Shaping a nanobody against DivK

A valine near the end of a helix stands out on the bacterial polar-differentiation response regulator DivK. It is a small hydrophobic side chain in charged company, with an arginine one helical turn back and an aspartate and a glutamate a little further along the chain.

The DivK target sequence is: MAVKILIVEDNELNLDMLSRRLQRKGYEVSSAVDGEKGVIMARDEHPDLILMDLSLPVLDGYGATRQLKSDPKTQSIPIIALTAHAMVGDREKAVAAGCDEYEVKPIDLPRLLEKIERLVKKPAE

The starting binder, a 115-residue nanobody, is: QLQLVESGGGLVQAGGSMRLSCAASRNIDRFNMGWHRQAPGKQRELVAKIFLLGTYYADSVKGRFTISRDNTKNTVYLQMNSLKVEDTAVYYCAALELGPGNLYWGQGTQVTVSS

Every structure and binding effect described here is predicted, and none is measured. Residues are numbered sequentially along each chain, without an antibody numbering scheme, and CDR1, CDR2 and CDR3 are the nanobody's three binding loops. Each design is made from, and compared with, the best so far, called the working design. At first this is the starting nanobody, which has no reliable modelled position on DivK.

The first design puts isoleucine in place of the binder's Leu53, a CDR2 residue with no assignable contacts. Predicted binding is essentially unchanged, and leucine stays. The pose is still uncertain, and exchanging two hydrophobic side chains of equal size may be too mild to matter alone.

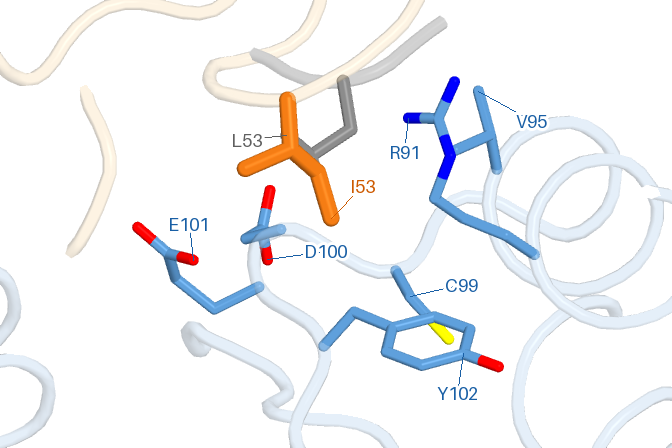
Isoleucine (orange) in place of binder Leu53 (gray), with target residues in blue, including Arg91, Val95 and Asp100. Each close-up shows one of several predicted models, with close polar atoms joined by dashes; the text goes by what most predictions agree on, which may be fewer bonds.

Next comes glutamate in place of the binder's Gly101, in CDR3, whose partners are also unknown. This design ranks worse and gives no dependable pose. Glycine allows backbone shapes that other residues resist, so the loop may need that freedom.

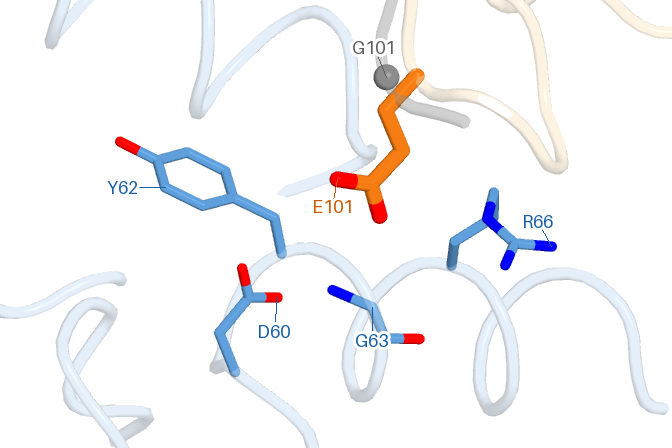
Glutamate in place of binder Gly101 near target Asp60, Tyr62 and Arg66, with the old binder laid onto the new pose.

Two CDR3 mutations come together, arginine in place of Glu97 and leucine in place of Gly101, at positions without established contacts. Predicted binding is reduced, and the placement remains unclear. The charge reversal, the loss of glycine or both could be responsible.

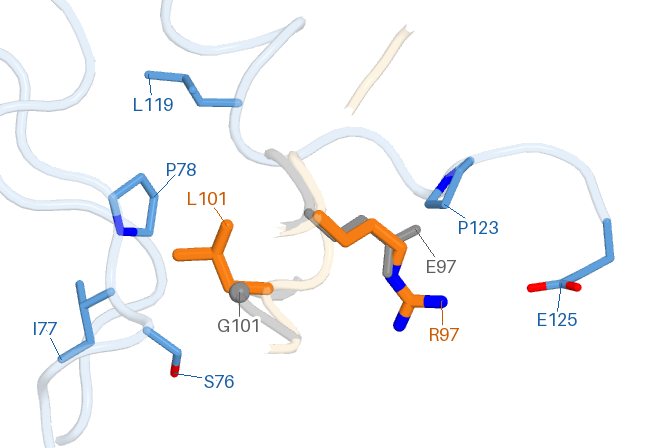
Arginine and leucine in place of binder Glu97 and Gly101 near target Ser76, Pro78 and Leu119, with the old binder laid onto the new pose.

Histidine in place of Lys49 alters the start of CDR2, where no target partner can be named. The result is inferior by the score. A long, positive side chain becomes a shorter, mostly neutral ring, but there are no trustworthy contacts to show which difference matters.

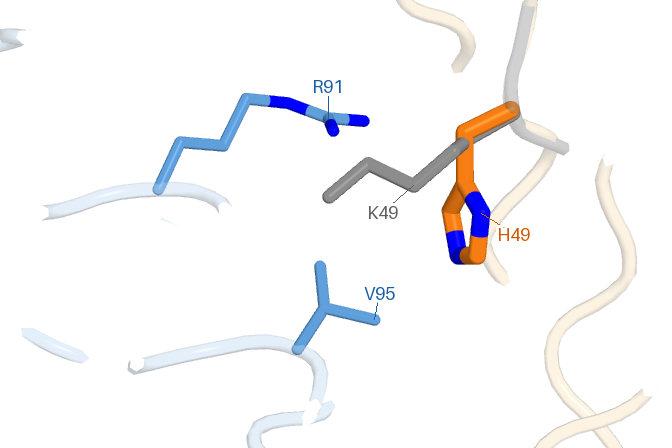
Histidine in place of binder Lys49 near target Arg91 and Val95, with the old binder laid onto the new pose.

In CDR1, a design tries asparagine in place of Arg30, whose role in the starting complex is undefined. It ranks lower and does not settle on the target. Arginine's reach or charge may be useful here, as asparagine offers neither.

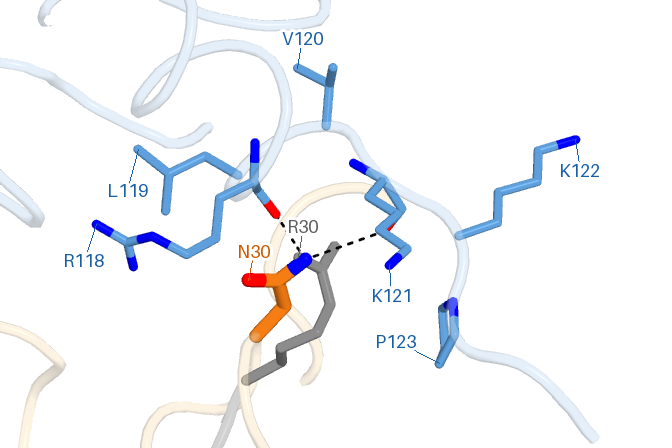
Asparagine in place of binder Arg30, with target residues Arg118 through Pro123.

Serine in place of Gly99 adds a small polar side chain at a CDR3 position with no known partner. Predicted binding is reduced. With the pose unresolved, one can only suggest that this part of the loop needs glycine's flexibility or small size.

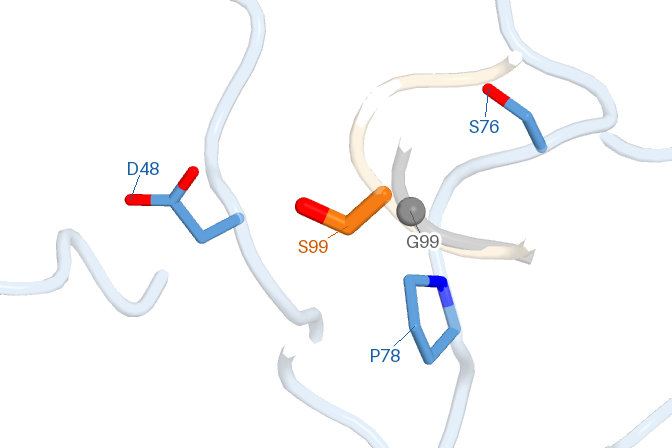
Serine in place of binder Gly99, with target Asp48, Ser76 and Pro78.

Back in CDR1, glutamate in place of Arg30 reverses the charge of a residue whose contacts are still undetermined. The design ranks worse, again without a firm placement. Both a neutral and an acidic replacement fall short, which suggests a preference for arginine without demonstrating a salt bridge.

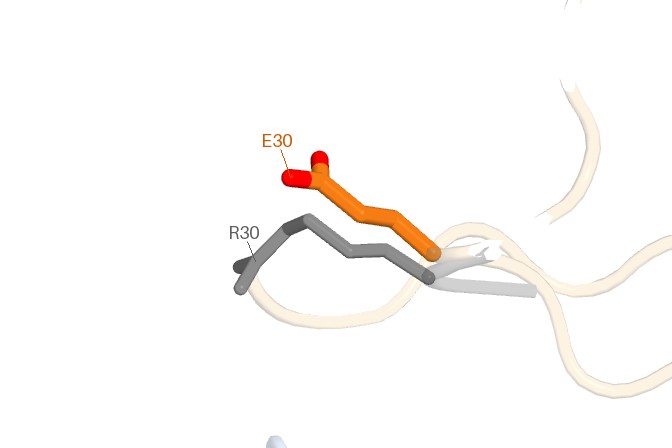
Glutamate in place of binder Arg30, with the old binder laid onto the new pose and no target residue near enough to draw.

Glutamine in place of the binder's Leu53 brings a polar amide to a position with no defined neighbors on DivK. This design is inferior by the score. No contacts explain the result, but since isoleucine is tolerated, the position seems to favor a hydrophobic side chain.

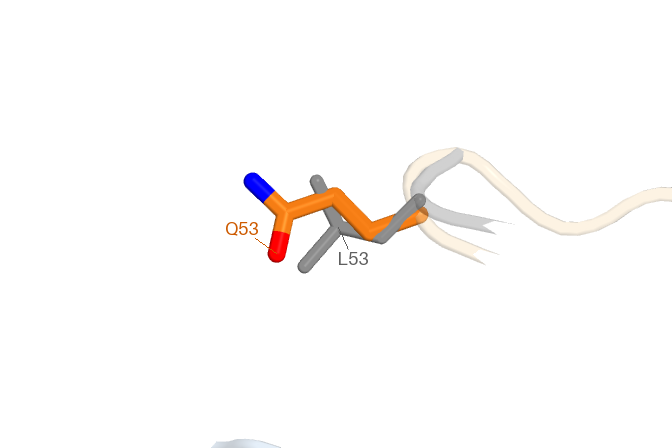
Glutamine in place of binder Leu53, with the old binder laid onto the new pose and no target residue within drawing range.

Another design has tyrosine in place of Leu96, a CDR3 residue that cannot be located against the target. It ranks lower. The bigger ring or its hydroxyl may be hard to accommodate, though the model is too uncertain to show a clash.

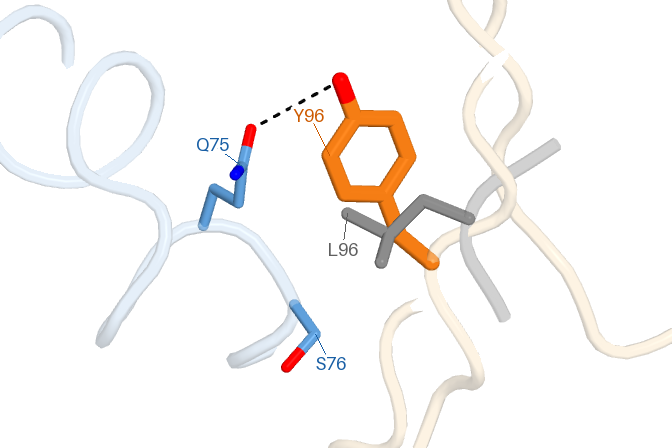
Tyrosine in place of binder Leu96, with target Gln75 and Ser76.

Isoleucine in place of the binder's Leu53 is now paired with phenylalanine in place of its Leu98, in CDR3. Neither leucine has dependable contacts. The pair ranks worse and leaves the pose in doubt. Because isoleucine alone makes little difference, the bulkier phenylalanine is the likelier cause.

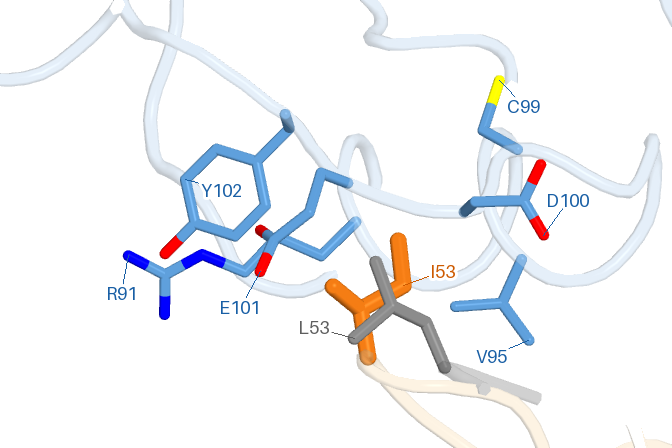
Isoleucine in place of binder Leu53, with target Arg91, Val95 and Cys99 through Tyr102.

Isoleucine in place of the binder's Leu53 is next paired with glycine in place of its Thr55, both at CDR2 positions without clear partners. Predicted binding is improved, and both mutations enter the working design, which now has a credible pose. Ile53 makes a backbone hydrogen bond to the target's Arg91 and rests against its Val95, Asp100 and Glu101, while Gly55 just grazes that valine. Isoleucine alone is neutral, so the glycine appears to make the difference, at least alongside Ile53. It may let the loop bend or approach more closely.

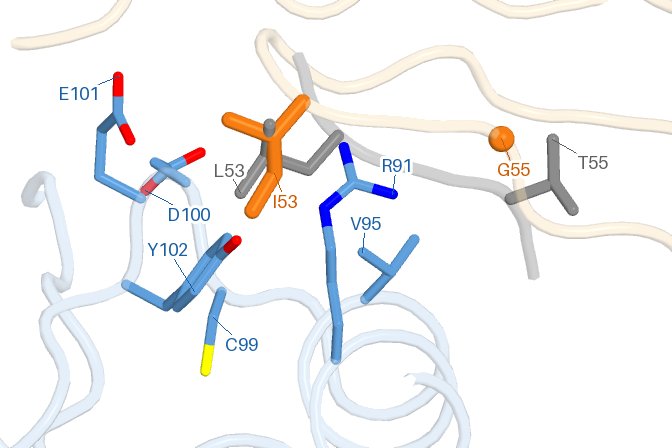
Isoleucine and glycine in place of binder Leu53 and Thr55, with target Arg91, Val95, Asp100 and Glu101.

The following design carries arginine in place of Phe51 in CDR2 and tyrosine in place of Glu97 in CDR3. The phenylalanine lies against target Gly98, and the glutamate brushes target Ser76. The design ranks lower, and its pose becomes unreliable. Burying arginine's charge could be costly, but the two mutations cannot be judged separately.

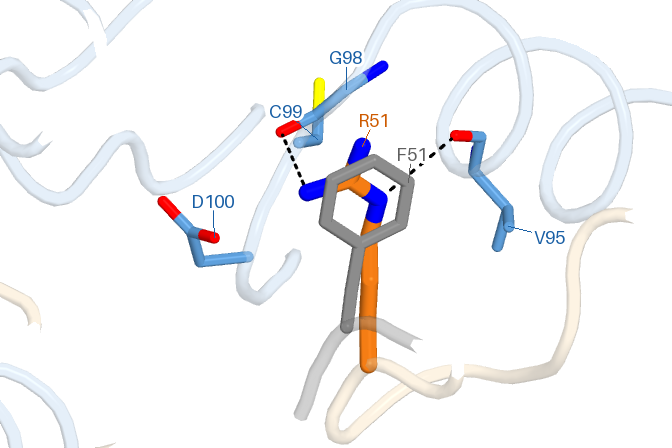
Arginine in place of binder Phe51, with target Val95, Gly98, Cys99 and Asp100.

Alanine in place of the binder's Gly101 adds one methyl group to a residue in faint contact with target Ser76. The design ranks far worse and loses its defined placement. Every replacement tried for this glycine has lowered the ranking, alone or in a pair, suggesting a backbone turn or tight space that admits no side chain.

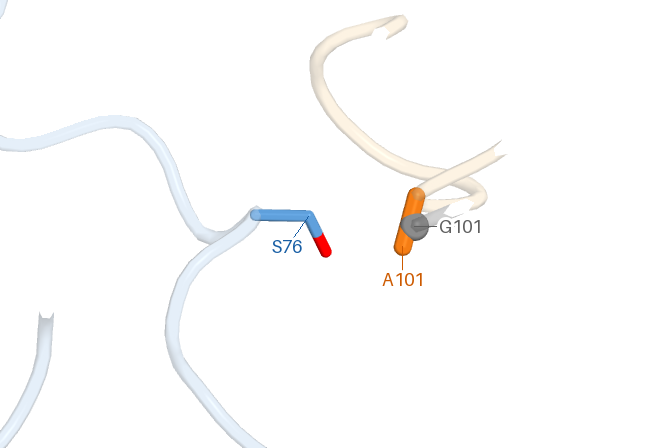
Alanine in place of binder Gly101, with target Ser76.

Histidine in place of the binder's Ile53 changes the residue that hydrogen bonds to target Arg91 and lies against Val95, Asp100 and Glu101. Predicted binding is greatly reduced, and no convincing pose remains. A flat, polar ring probably cannot reproduce the fit of a branched hydrocarbon against the valine.

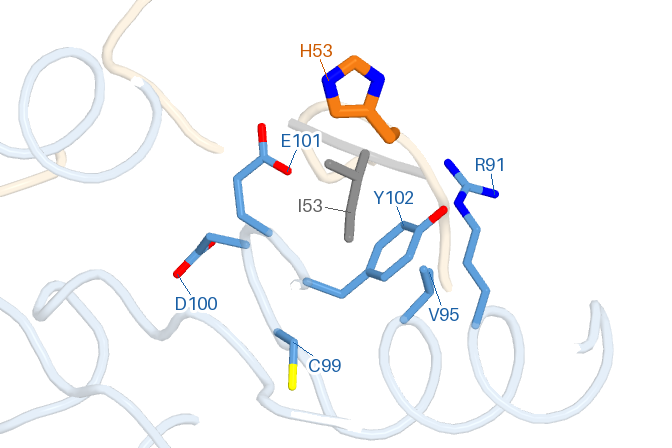
Histidine in place of binder Ile53, laid onto the earlier design's pose beside target Arg91, Val95, Asp100 and Glu101.

A further design combines glutamate in place of Ile53 with tryptophan in place of Tyr56, both in CDR2. The isoleucine covers the patch around target Val95, and the tyrosine leans on target Ala96. The combination is inferior by the score, and its contacts cannot be assigned. Glutamate may be repelled by the target's Asp100 and Glu101, and tryptophan may be too large, but neither effect is isolated.

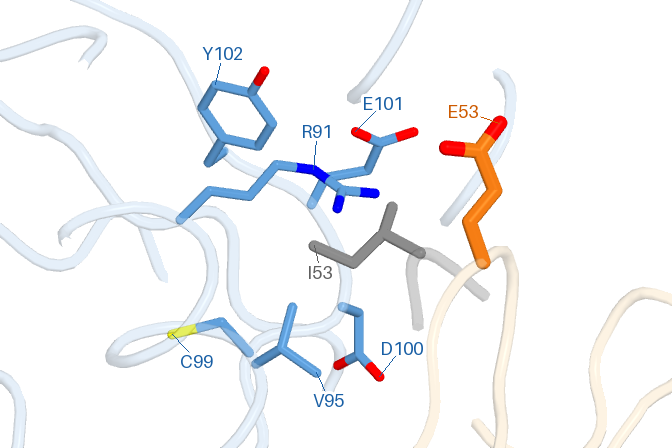
Glutamate in place of binder Ile53, laid onto the earlier design's pose beside target Arg91, Val95, Asp100 and Glu101.

Glycine in place of the binder's Phe51 removes the ring that sits against target Gly98. This design ranks higher and becomes the working design. Gly51 has no consistent contact with DivK, and the binder's Leu98 also loses its contact with target Ser76, so the contacts do not explain the gain. Removing the ring may relieve crowding or let CDR2 settle differently.

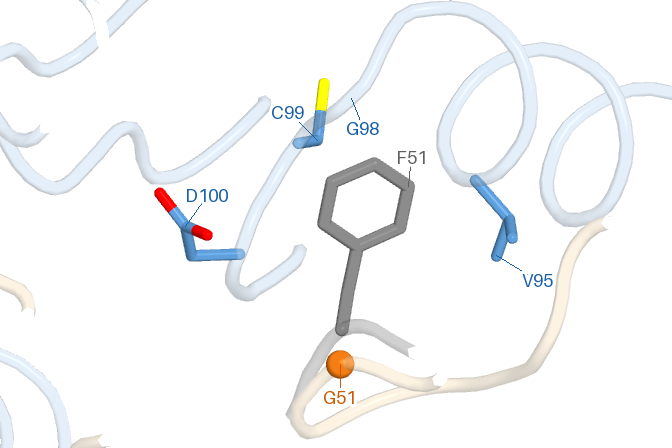
Glycine in place of binder Phe51, with target Val95, Gly98, Cys99 and Asp100.

Valine in place of the binder's Tyr56 shrinks the side chain that meets target Ala96. The result is superior by the score, and the mutation joins the working design. Val56 sits against target Val95 instead, alongside the binder's Ile53. A compact hydrophobic group plausibly suits this small patch better than a long aromatic one.

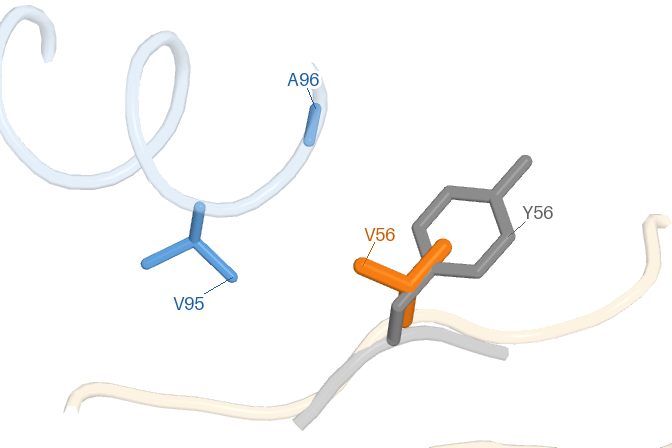
Valine in place of binder Tyr56, with target Val95 and Ala96.

Valine in place of the binder's Gly54 adds a branched side chain where CDR2 only skims target Val95. The design ranks far lower, with no reliable pose, and glycine stays. Valine probably crowds the target or restricts the turn that presents the binder's Ile53.

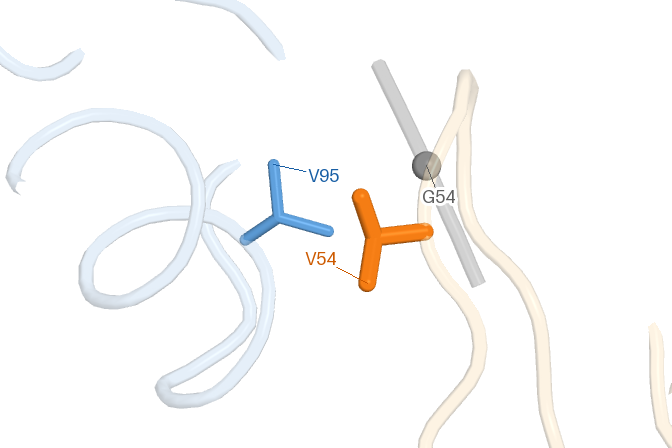
Valine in place of binder Gly54, with target Val95.

The best design overall carries glycine in place of Phe51, isoleucine in place of Leu53, glycine in place of Thr55 and valine in place of Tyr56, all in CDR2. It ranks far better than the start, and its interface is predicted with moderate confidence.

Its sequence is: QLQLVESGGGLVQAGGSMRLSCAASRNIDRFNMGWHRQAPGKQRELVAKIGLIGGVYADSVKGRFTISRDNTKNTVYLQMNSLKVEDTAVYYCAALELGPGNLYWGQGTQVTVSS

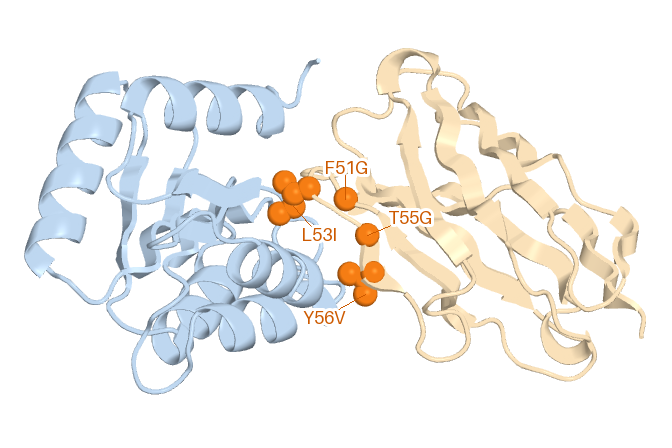
The whole final complex, with DivK in pale blue, the nanobody in pale orange and side chains that differ from the start as orange spheres.

Against DivK, the predictions favor compact hydrophobic side chains around target Val95. The binder's Ile53 and Val56 both meet it, and Ile53 also lies along target Cys99 through Tyr102 and makes a backbone hydrogen bond to target Arg91. Glycines at binder positions 51, 54 and 55 are favored too, probably because they give this loop room to fit.

The other loops complete the modelled interface. In CDR1, Arg30 rests against target Lys121, and Asn32, which was never varied, hydrogen bonds to target Asp100. In CDR3, Leu96 meets target Gln75, Leu98 meets target Asp100, and Gly99 uses its backbone to hydrogen bond with target Ser76.

On the binder, the predictions therefore favor keeping the long arginine at 30, leucines over aromatic rings at 96 and 98, and lysine over histidine at 49. They disfavor polar or charged residues at 53 and added side chains at glycines 54, 99 and 101, even where the glycine itself hardly reaches the target.